Student: The target is 7,8-dihydroneopterin aldolase from Lactobacillaceae: MKIKLNDMQFHSYIGFYPAEREVGQDITVNLTLTLPDRPLETYLSDDLTQTVNYGDVYDLVTAMATAKNEIKLIETLAAQMIQAIHQQFPNEIEQINVRIKKHNLPINGILDSAEIELVG

The starting nanobody, numbered sequentially along its chain, is: QVQLQESGGGLVQAGGSLRLSCAASGSTLSDYPVGWYRQAPGKQRELVAVIARSASYIADSVKGRFTISRDNAKNTVYLQMDSLRPEDTAVYYCNAVDRGIRGEQYWGQGTQVTVSS

Computed backbone of the complex, before any changes:
Amino acid sequence: MKIKLNDMQFHSYIGFYPAEREVGQDITVNLTLTLPDRPLETYLSDDLTQTVNYGDVYDLVTAMATAKNEIKLIETLAAQMIQAIHQQFPNEIEQINVRIKKHNLPINGILDSAEIELVG
Amino acid sequence: QVQLQESGGGLVQAGGSLRLSCAASGSTLSDYPVGWYRQAPGKQRELVAVIARSASYIADSVKGRFTISRDNAKNTVYLQMDSLRPEDTAVYYCNAVDRGIRGEQYWGQGTQVTVSS
Repeated sequence: MKIKLNDMQFHSYIGFYPAEREVGQDITVNLTLTLPDRPLETYLSDDLTQTVNYGDVYDLVTAMATAKNEIKLIETLAAQMIQAIHQQFPNEIEQINVRIKKHNLPINGILDSAEIELVG
Repeated sequence: QVQLQESGGGLVQAGGSLRLSCAASGSTLSDYPVGWYRQAPGKQRELVAVIARSASYIADSVKGRFTISRDNAKNTVYLQMDSLRPEDTAVYYCNAVDRGIRGEQYWGQGTQVTVSS
């Protein structure tokens, strides 16, 4: 089973330069959680304990994305999200795919965003 | 507006314990992700722990020594700090993050923790 949190938008205070971190920038986060394959009957019980609560995942992502902890790289932010989610759901998630988009680039080109993708 | 006040900091010997409190007024903390941060002089501000409705996170640097908890009746978040080390010396801040469109943040003034050898 896969759980996807799509197009989560945050004002994030990450950046290589101090002024960039002070002002902040908008980012978009996409998350795919791959859970172990389970019989369909597992989900018929209507039991929250049989799945991952995506509300809890959203709250952890929010805390990491908006943290004012002087992080420079979106790769570091993605790694922290993966680590926090695995810590909350130990042995429940096989794989986490995180994609983070920056919309405000220092290059005045014809593109919507730059994106990193980290799997863990 | 949410207002946050940290307390419980002070001077403690290495190996000792402290409990920091982050008390809120103006709104209910259980509706917000609440984080604890620390910053030592000349160092980068570091995220230490997070608590949300039913989720929590503890940074690797303090995992096994620090615990985060919430008392909804007192509208307070706690950071229990055990087995303290001199490198834990810092100003500790709490914040709350609104889940709204902009993720507005509310910060306390900070409380000093000093761990002597």

All structures and binding effects here are computed predictions, not experimental measurements.

How would you characterise the impact of the binder substitution A52→G on the bound state?

Tutor: The bound state is predicted to be stabilised, and this mutant becomes the working design. A52, in CDR2, rests against target D59, whereas glycine only grazes it. The neighbouring binder residue R53 gains a backbone hydrogen bond with target D59 and a hydrogen bond to the backbone of target G55, while binder P33 meets target T62. Binder Y37 loses contact with target N69, and binder S54 loses a backbone bond to target Q88. Removing the methyl group may let the loop settle closer.

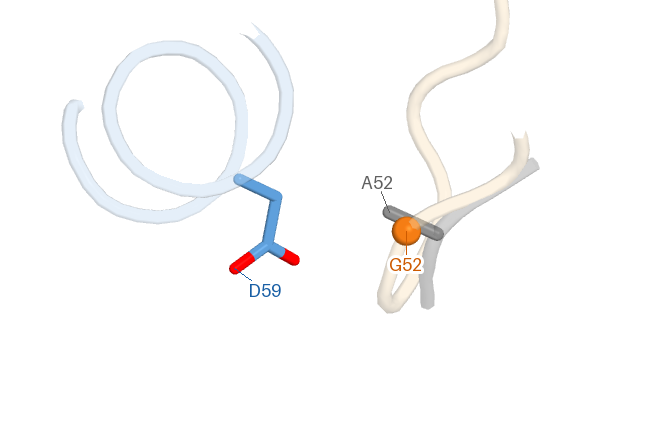
A52→G beside target D59, with the old side chain gray, the new one orange and target residues blue. These views use one predicted model apiece and draw its polar contacts as dashes; the text follows the consensus of the predictions, so the two can differ.

Student: Is R53→I together with Y57→Q affinity-enhancing, affinity-reducing or affinity-neutral?

Tutor: Strongly affinity-reducing, by prediction, so neither is kept. In the working design's CDR2, R53 forms a salt bridge with target D59 besides its hydrogen bonds. Binder Y57 lies against target M64, A84 and Q87 and hydrogen-bonds to Q83. The mutant cannot be placed reliably on the target. Losing the charge, the ring or both could be responsible.

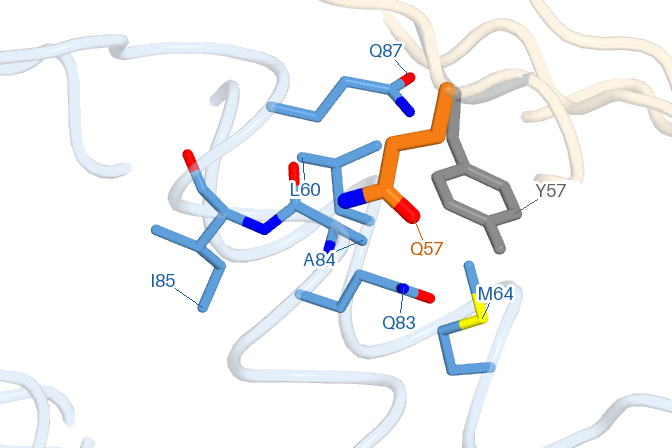
Y57→Q laid onto the earlier design's pose, near target M64, Q83, A84 and Q87.

Student: What is the expected binding outcome of S54→D relative to the working design?

Tutor: Likely comparable, and serine stays. Its hydrogen bond to target D56 gives way to two negative charges sitting close together. That is normally unfavourable, but a new bond from binder Y37 to the backbone of target K68 may compensate.

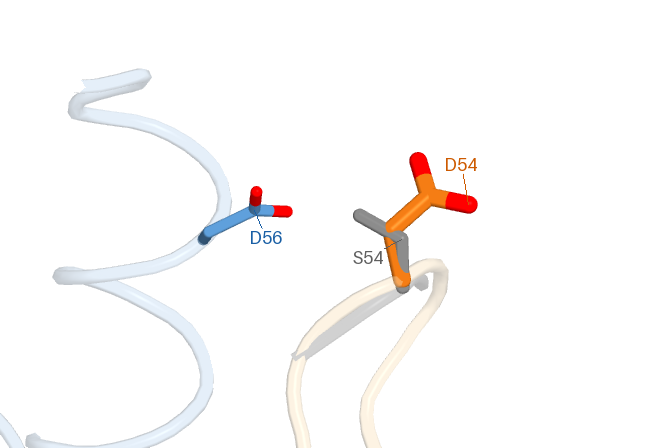
S54→D beside target D56.

Student: Does Q105→R weaken or strengthen the association with the target?

Tutor: It weakens the predicted association and is dropped. Q105, in CDR3, hydrogen-bonds to the backbone of target T66. Arginine keeps that bond and adds packing against target Y13, T66 and K68, but brings its positive charge close to that lysine. The repulsion plausibly outweighs the extra contact.

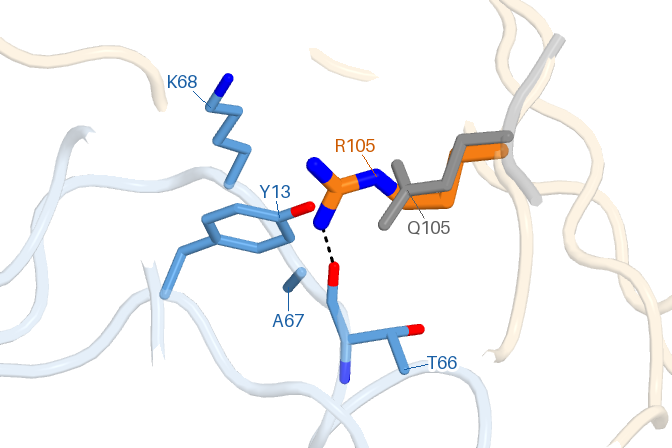
Q105→R among target Y13, T66, A67 and K68.

Student: Is binding lost with Y57→K?

Tutor: Yes, predicted binding declines sharply, so tyrosine stays. No dependable pose emerges, which leaves lysine's contacts unknown. A flexible, charged chain is probably a poor replacement for a flat ring lying over target M64, A84 and Q87. Binder R53 is intact this time, so changing position 57 alone is enough to unsettle the modelled complex.

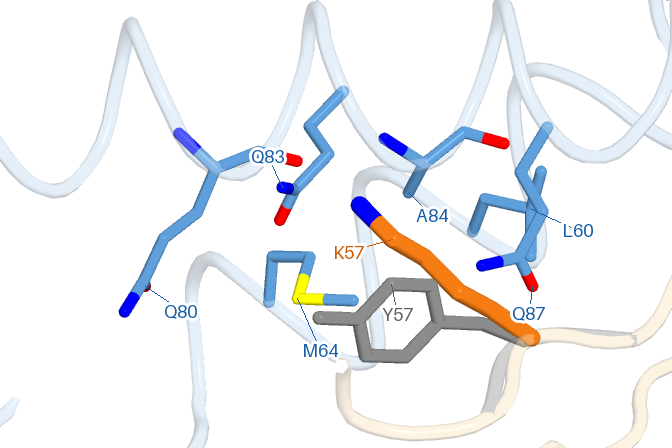
Y57→K laid onto the earlier design's pose, near target M64, Q83, A84 and Q87.

Student: What does Y57→W do to the bound state?

Tutor: It stabilises the modelled bound state, and W57 joins G52 in the working design. Like tyrosine, tryptophan covers target M64, A84 and Q87 and hydrogen-bonds to Q83. Its larger ring may cover this patch more fully while still offering a hydrogen-bond donor. In the binder's framework, Y37 also gains packing against target K68 and a bond to its backbone, so the benefit need not be purely local.

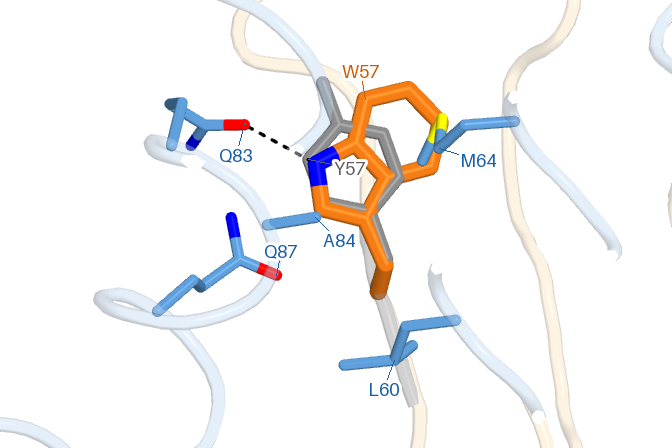
Y57→W among target L60, M64, Q83, A84 and Q87.

Student: How would you categorise the effect of R99→N on affinity?

Tutor: Affinity-neutral in the prediction, so R99 remains. This CDR3 residue trades a salt bridge with target D59 for a hydrogen bond to target Y58 and contact with T62, while binder Y37 stops packing against target K68. The new interactions may roughly repay the lost ones.

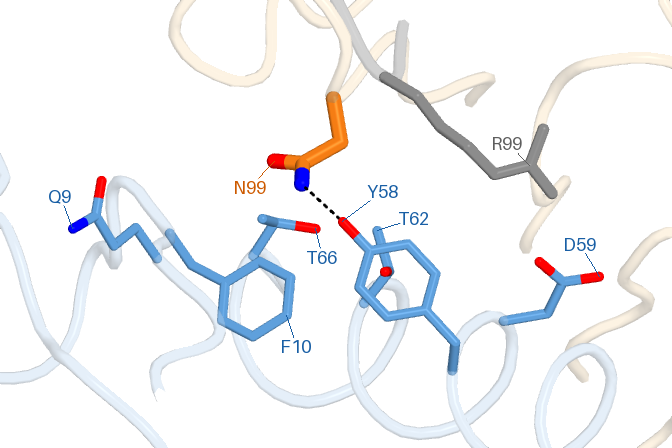
R99→N near target Y58, D59, T62 and T66.

Student: What should I expect from G52→Y combined with I58→N?

Tutor: Binding is likely to be severely impaired, and both are discarded. Where glycine hardly reaches target D59, tyrosine presses against D59 and T62. Binder position 58 keeps its backbone bond to target Q87. Some contacts appear elsewhere, but binder P33 leaves target T62, and framework residues Q44 and R45 lose interactions with target E70 and K68, respectively. Bulk at 52 may shift the binder's seating, although the pair does not isolate that effect.

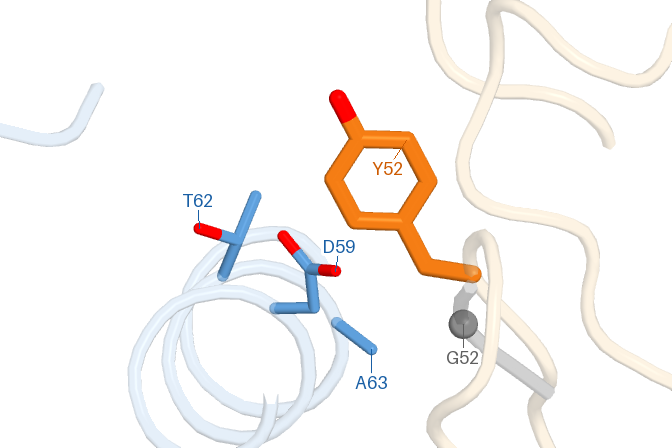
G52→Y beside target D59, T62 and A63.

Student: Does G100→R strengthen or weaken the association?

Tutor: It is predicted to do neither, and glycine stays. Neither residue makes lasting contact with the target from this CDR3 position, so the added charge apparently has no partner.

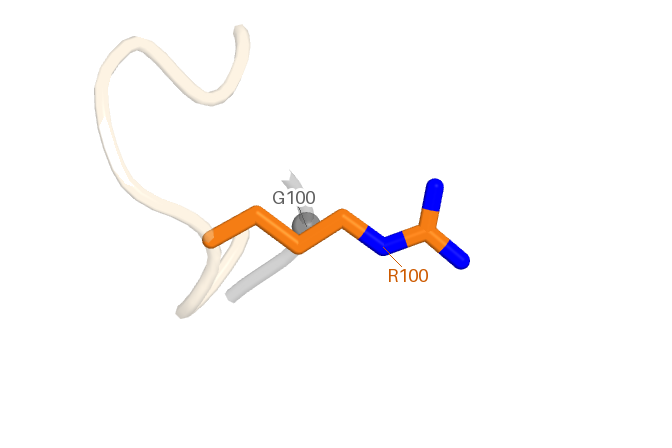
G100→R, with no target residue close enough to be drawn.

Student: Does A55→T cost any binding?

Tutor: Yes, computed binding falls steeply, so alanine is retained. A55, in CDR2, nestles against target D56, L60 and Q88. Threonine still touches D56 and Q88 but loses L60. Binder P33 and V97 gain contacts with target D59 and T62, while binder R45 loses its bond to the backbone of target K68. The site seems too tight for a branched, partly polar side chain.

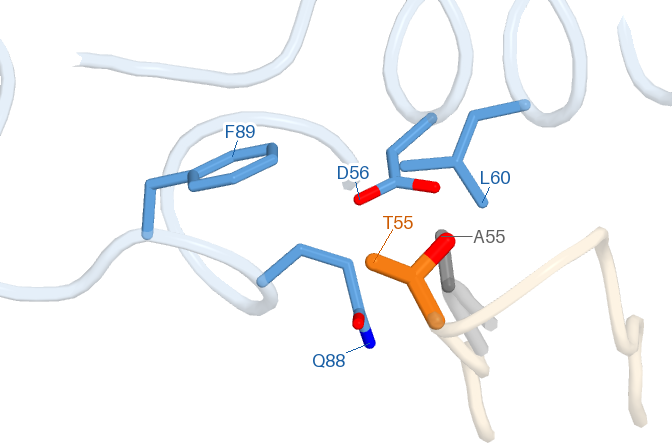
A55→T among target D56, L60, Q88 and F89.

Student: How does R53→F affect the bound state?

Tutor: The bound state is predicted to be greatly destabilised, and arginine stays. Phenylalanine keeps the backbone bond with target D59, but cannot supply the salt bridge to it or the hydrogen bond to target G55. Binder A55 also comes away from target L60, and binder Y37 stops packing on target K68. A few contacts form elsewhere, yet they apparently cannot replace a positive, hydrogen-bonding side chain beside this acidic stretch.

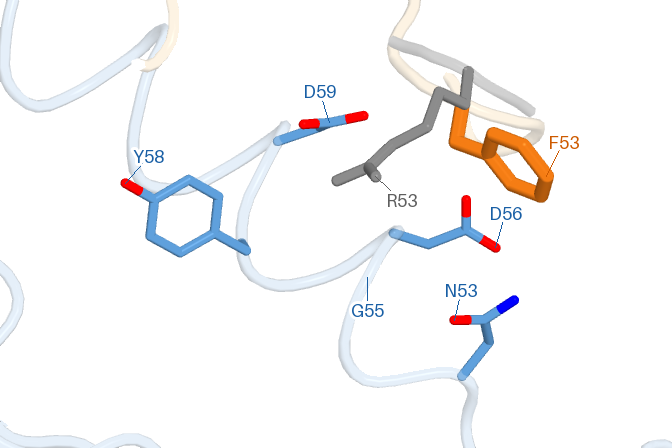
R53→F near target G55, D56, Y58 and D59.

Student: Which affinity category does I58→L fall into?

Tutor: Affinity-neutral, as modelled, and it is not adopted. Both residues bond to target Q87 through the backbone, which probably explains why rearranging the side chain matters little.

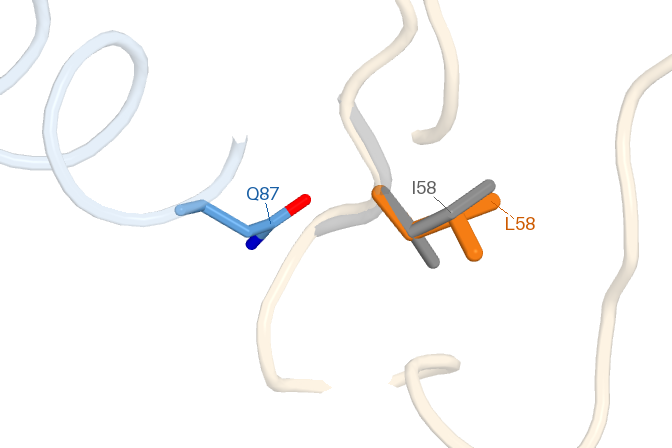
I58→L beside target Q87.

Student: How is Q105→H expected to compare with the working design?

Tutor: Binding is likely comparable, so glutamine remains. Histidine preserves the bond to the backbone of target T66 and adds packing against T66 and K68, while binder V97 loses its contact with target T66. Unlike arginine, histidine is mostly uncharged, which fits the idea that positive charge is the difficulty here.

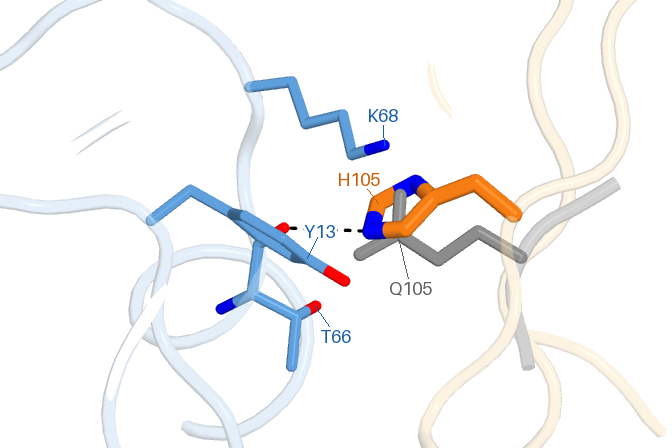
Q105→H among target Y13, T66 and K68.

Student: Does L29→V with P33→I weaken or strengthen the association?

Tutor: It strengthens the predicted association, and both CDR1 substitutions enter the working design. Position 29 has no persistent target contact before or after. Proline at 33 touches target T62, whereas isoleucine spans D59 and T62. Binder R45 and A55 gain backbone bonds with target E70 and D56, respectively, though binder V97 leaves target T66. Isoleucine's broader packing is a plausible cause, but neither substitution is tested alone.

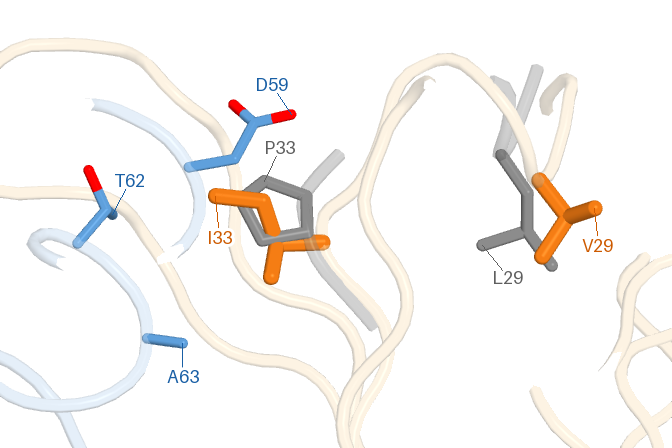
P33→I and L29→V, with target D59, T62 and A63.

Student: Is binding lost with S54→G?

Tutor: No, it is predicted to be preserved, and the working design keeps serine. Glycine replaces serine's hydrogen bond to target D56 with backbone bonds to target D56 and Q88, while binder A55 loses its own bond to that aspartate. The main chain seems able to stand in for the hydroxyl.

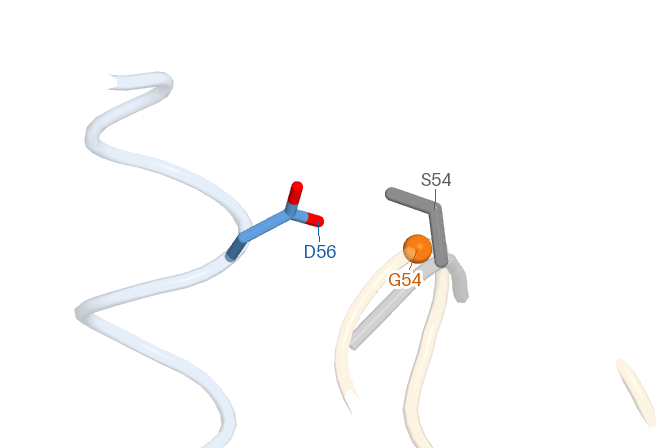
S54→G beside target D56.

Student: What is the impact of S56→Q on the bound state?

Tutor: The modelled bound state is about as stable as before, so serine stays. This CDR2 position keeps its backbone bond to target Q88, although binder A55 stops packing against that residue. The longer side chain finds no new partner.

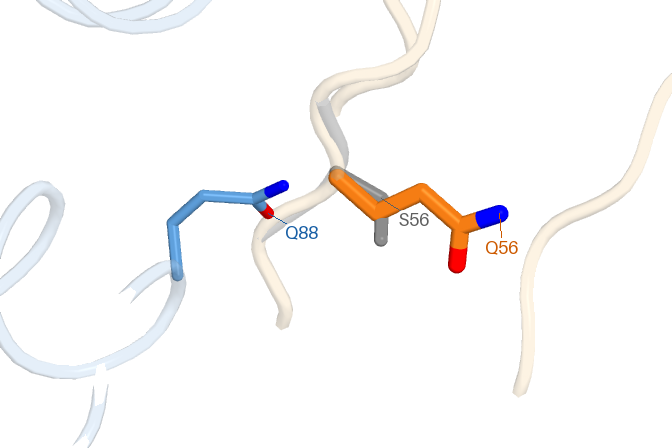
S56→Q beside target Q88.

Student: Does the reversion W57→Y enhance affinity, reduce it or leave it alone?

Tutor: It leaves predicted affinity about the same, and tryptophan is retained. Both rings contact target M64, A84 and Q87 and bond to Q83, though binder R45 loses its packing against target K68. Tryptophan's earlier advantage does not reappear now that V29 and I33 are present, and the contacts do not explain why. The firmer lesson is a preference for an aromatic ring.

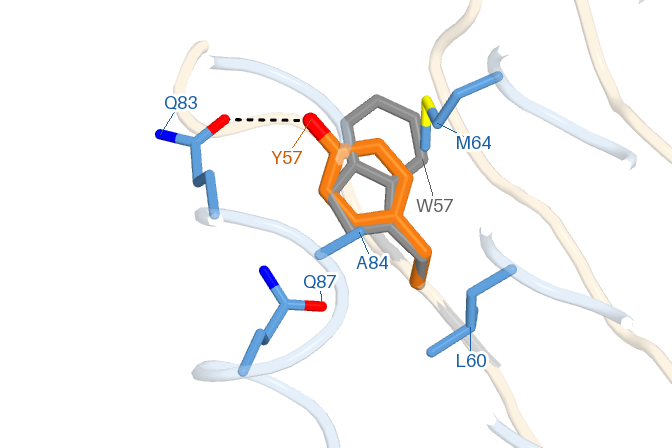
W57→Y among target L60, M64, Q83, A84 and Q87.

Student: What binding outcome is expected for S54→N?

Tutor: Likely comparable to the working design, which is unchanged. Asparagine holds target D56 through a backbone bond in place of serine's hydrogen bond, and binder A55 loses its backbone bond to the same residue. Position 54 again appears undemanding.

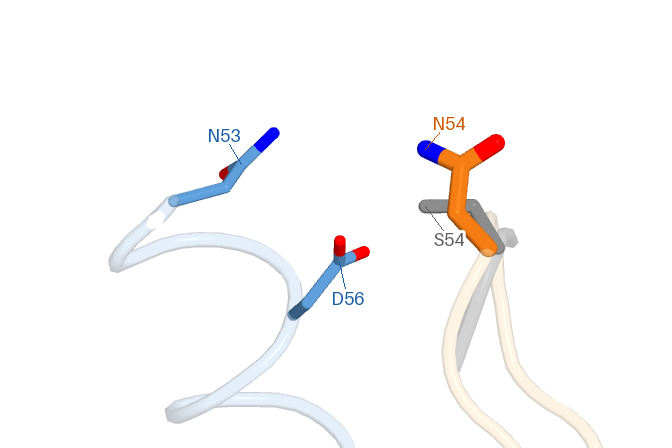
S54→N near target N53 and D56.

Student: Is the association stronger or weaker with R102→P?

Tutor: Neither, according to the prediction, so arginine stays. In the working design this CDR3 residue only brushes target H11, and proline makes no lasting contact. There seems to be little to lose.

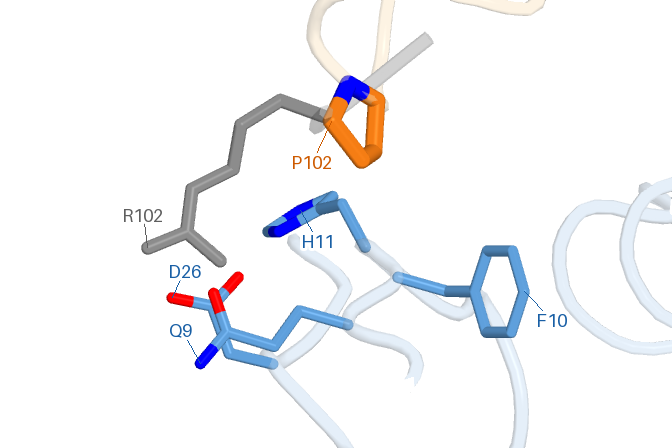
R102→P with target Q9, F10, H11 and D26.

Student: Which design comes out best overall?

Tutor: The one carrying L29→V, P33→I, A52→G and Y57→W. It is predicted to bind far better than the starting nanobody, with a confidently modelled interface. Its sequence is: QVQLQESGGGLVQAGGSLRLSCAASGSTVSDYIVGWYRQAPGKQRELVAVIGRSASWIADSVKGRFTISRDNAKNTVYLQMDSLRPEDTAVYYCNAVDRGIRGEQYWGQGTQVTVSS

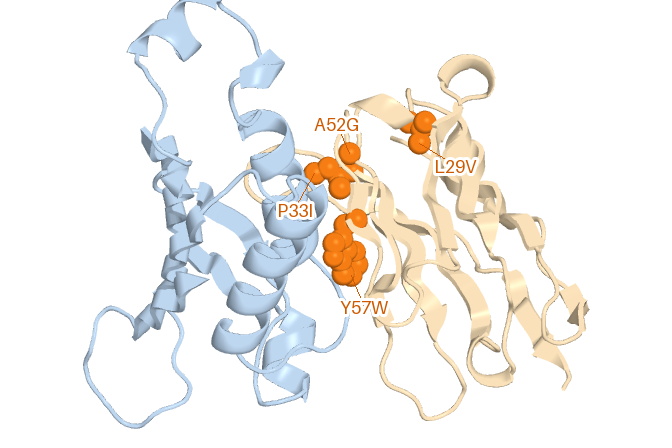
The whole final complex, with the target pale blue, the binder pale orange and side chains that differ from the start as orange spheres.

Student: What does this target want from a binder?

Tutor: The predictions favour a CDR2 that fits closely against the target's helices. That means glycine at binder position 52, a small alanine at 55 against target L60, and tryptophan or tyrosine at 57, covering target M64, A84 and Q87 while bonding to Q83. They also favour arginine at 53 near target D59, although only its backbone bond persists in the final model, so the salt bridge may not be the whole reason.

Around that core, they favour binder I33 against target D59 and T62, in company with binder V29, and an uncharged hydrogen-bonding residue at 105 facing target T66. The binder's framework residues Y37, Q44, R45 and W107 hold the target loop from K68 to E70, though no mutant tests them. Binder positions 54, 56, 99, 100 and 102 tolerate the substitutions tried, and 58 accepts leucine, all without predicted gain.

The predictions argue against branching at 55, phenylalanine at 53, lysine in place of the ring at 57, positive charge at 105 beside target K68 and, less certainly, bulk at 52.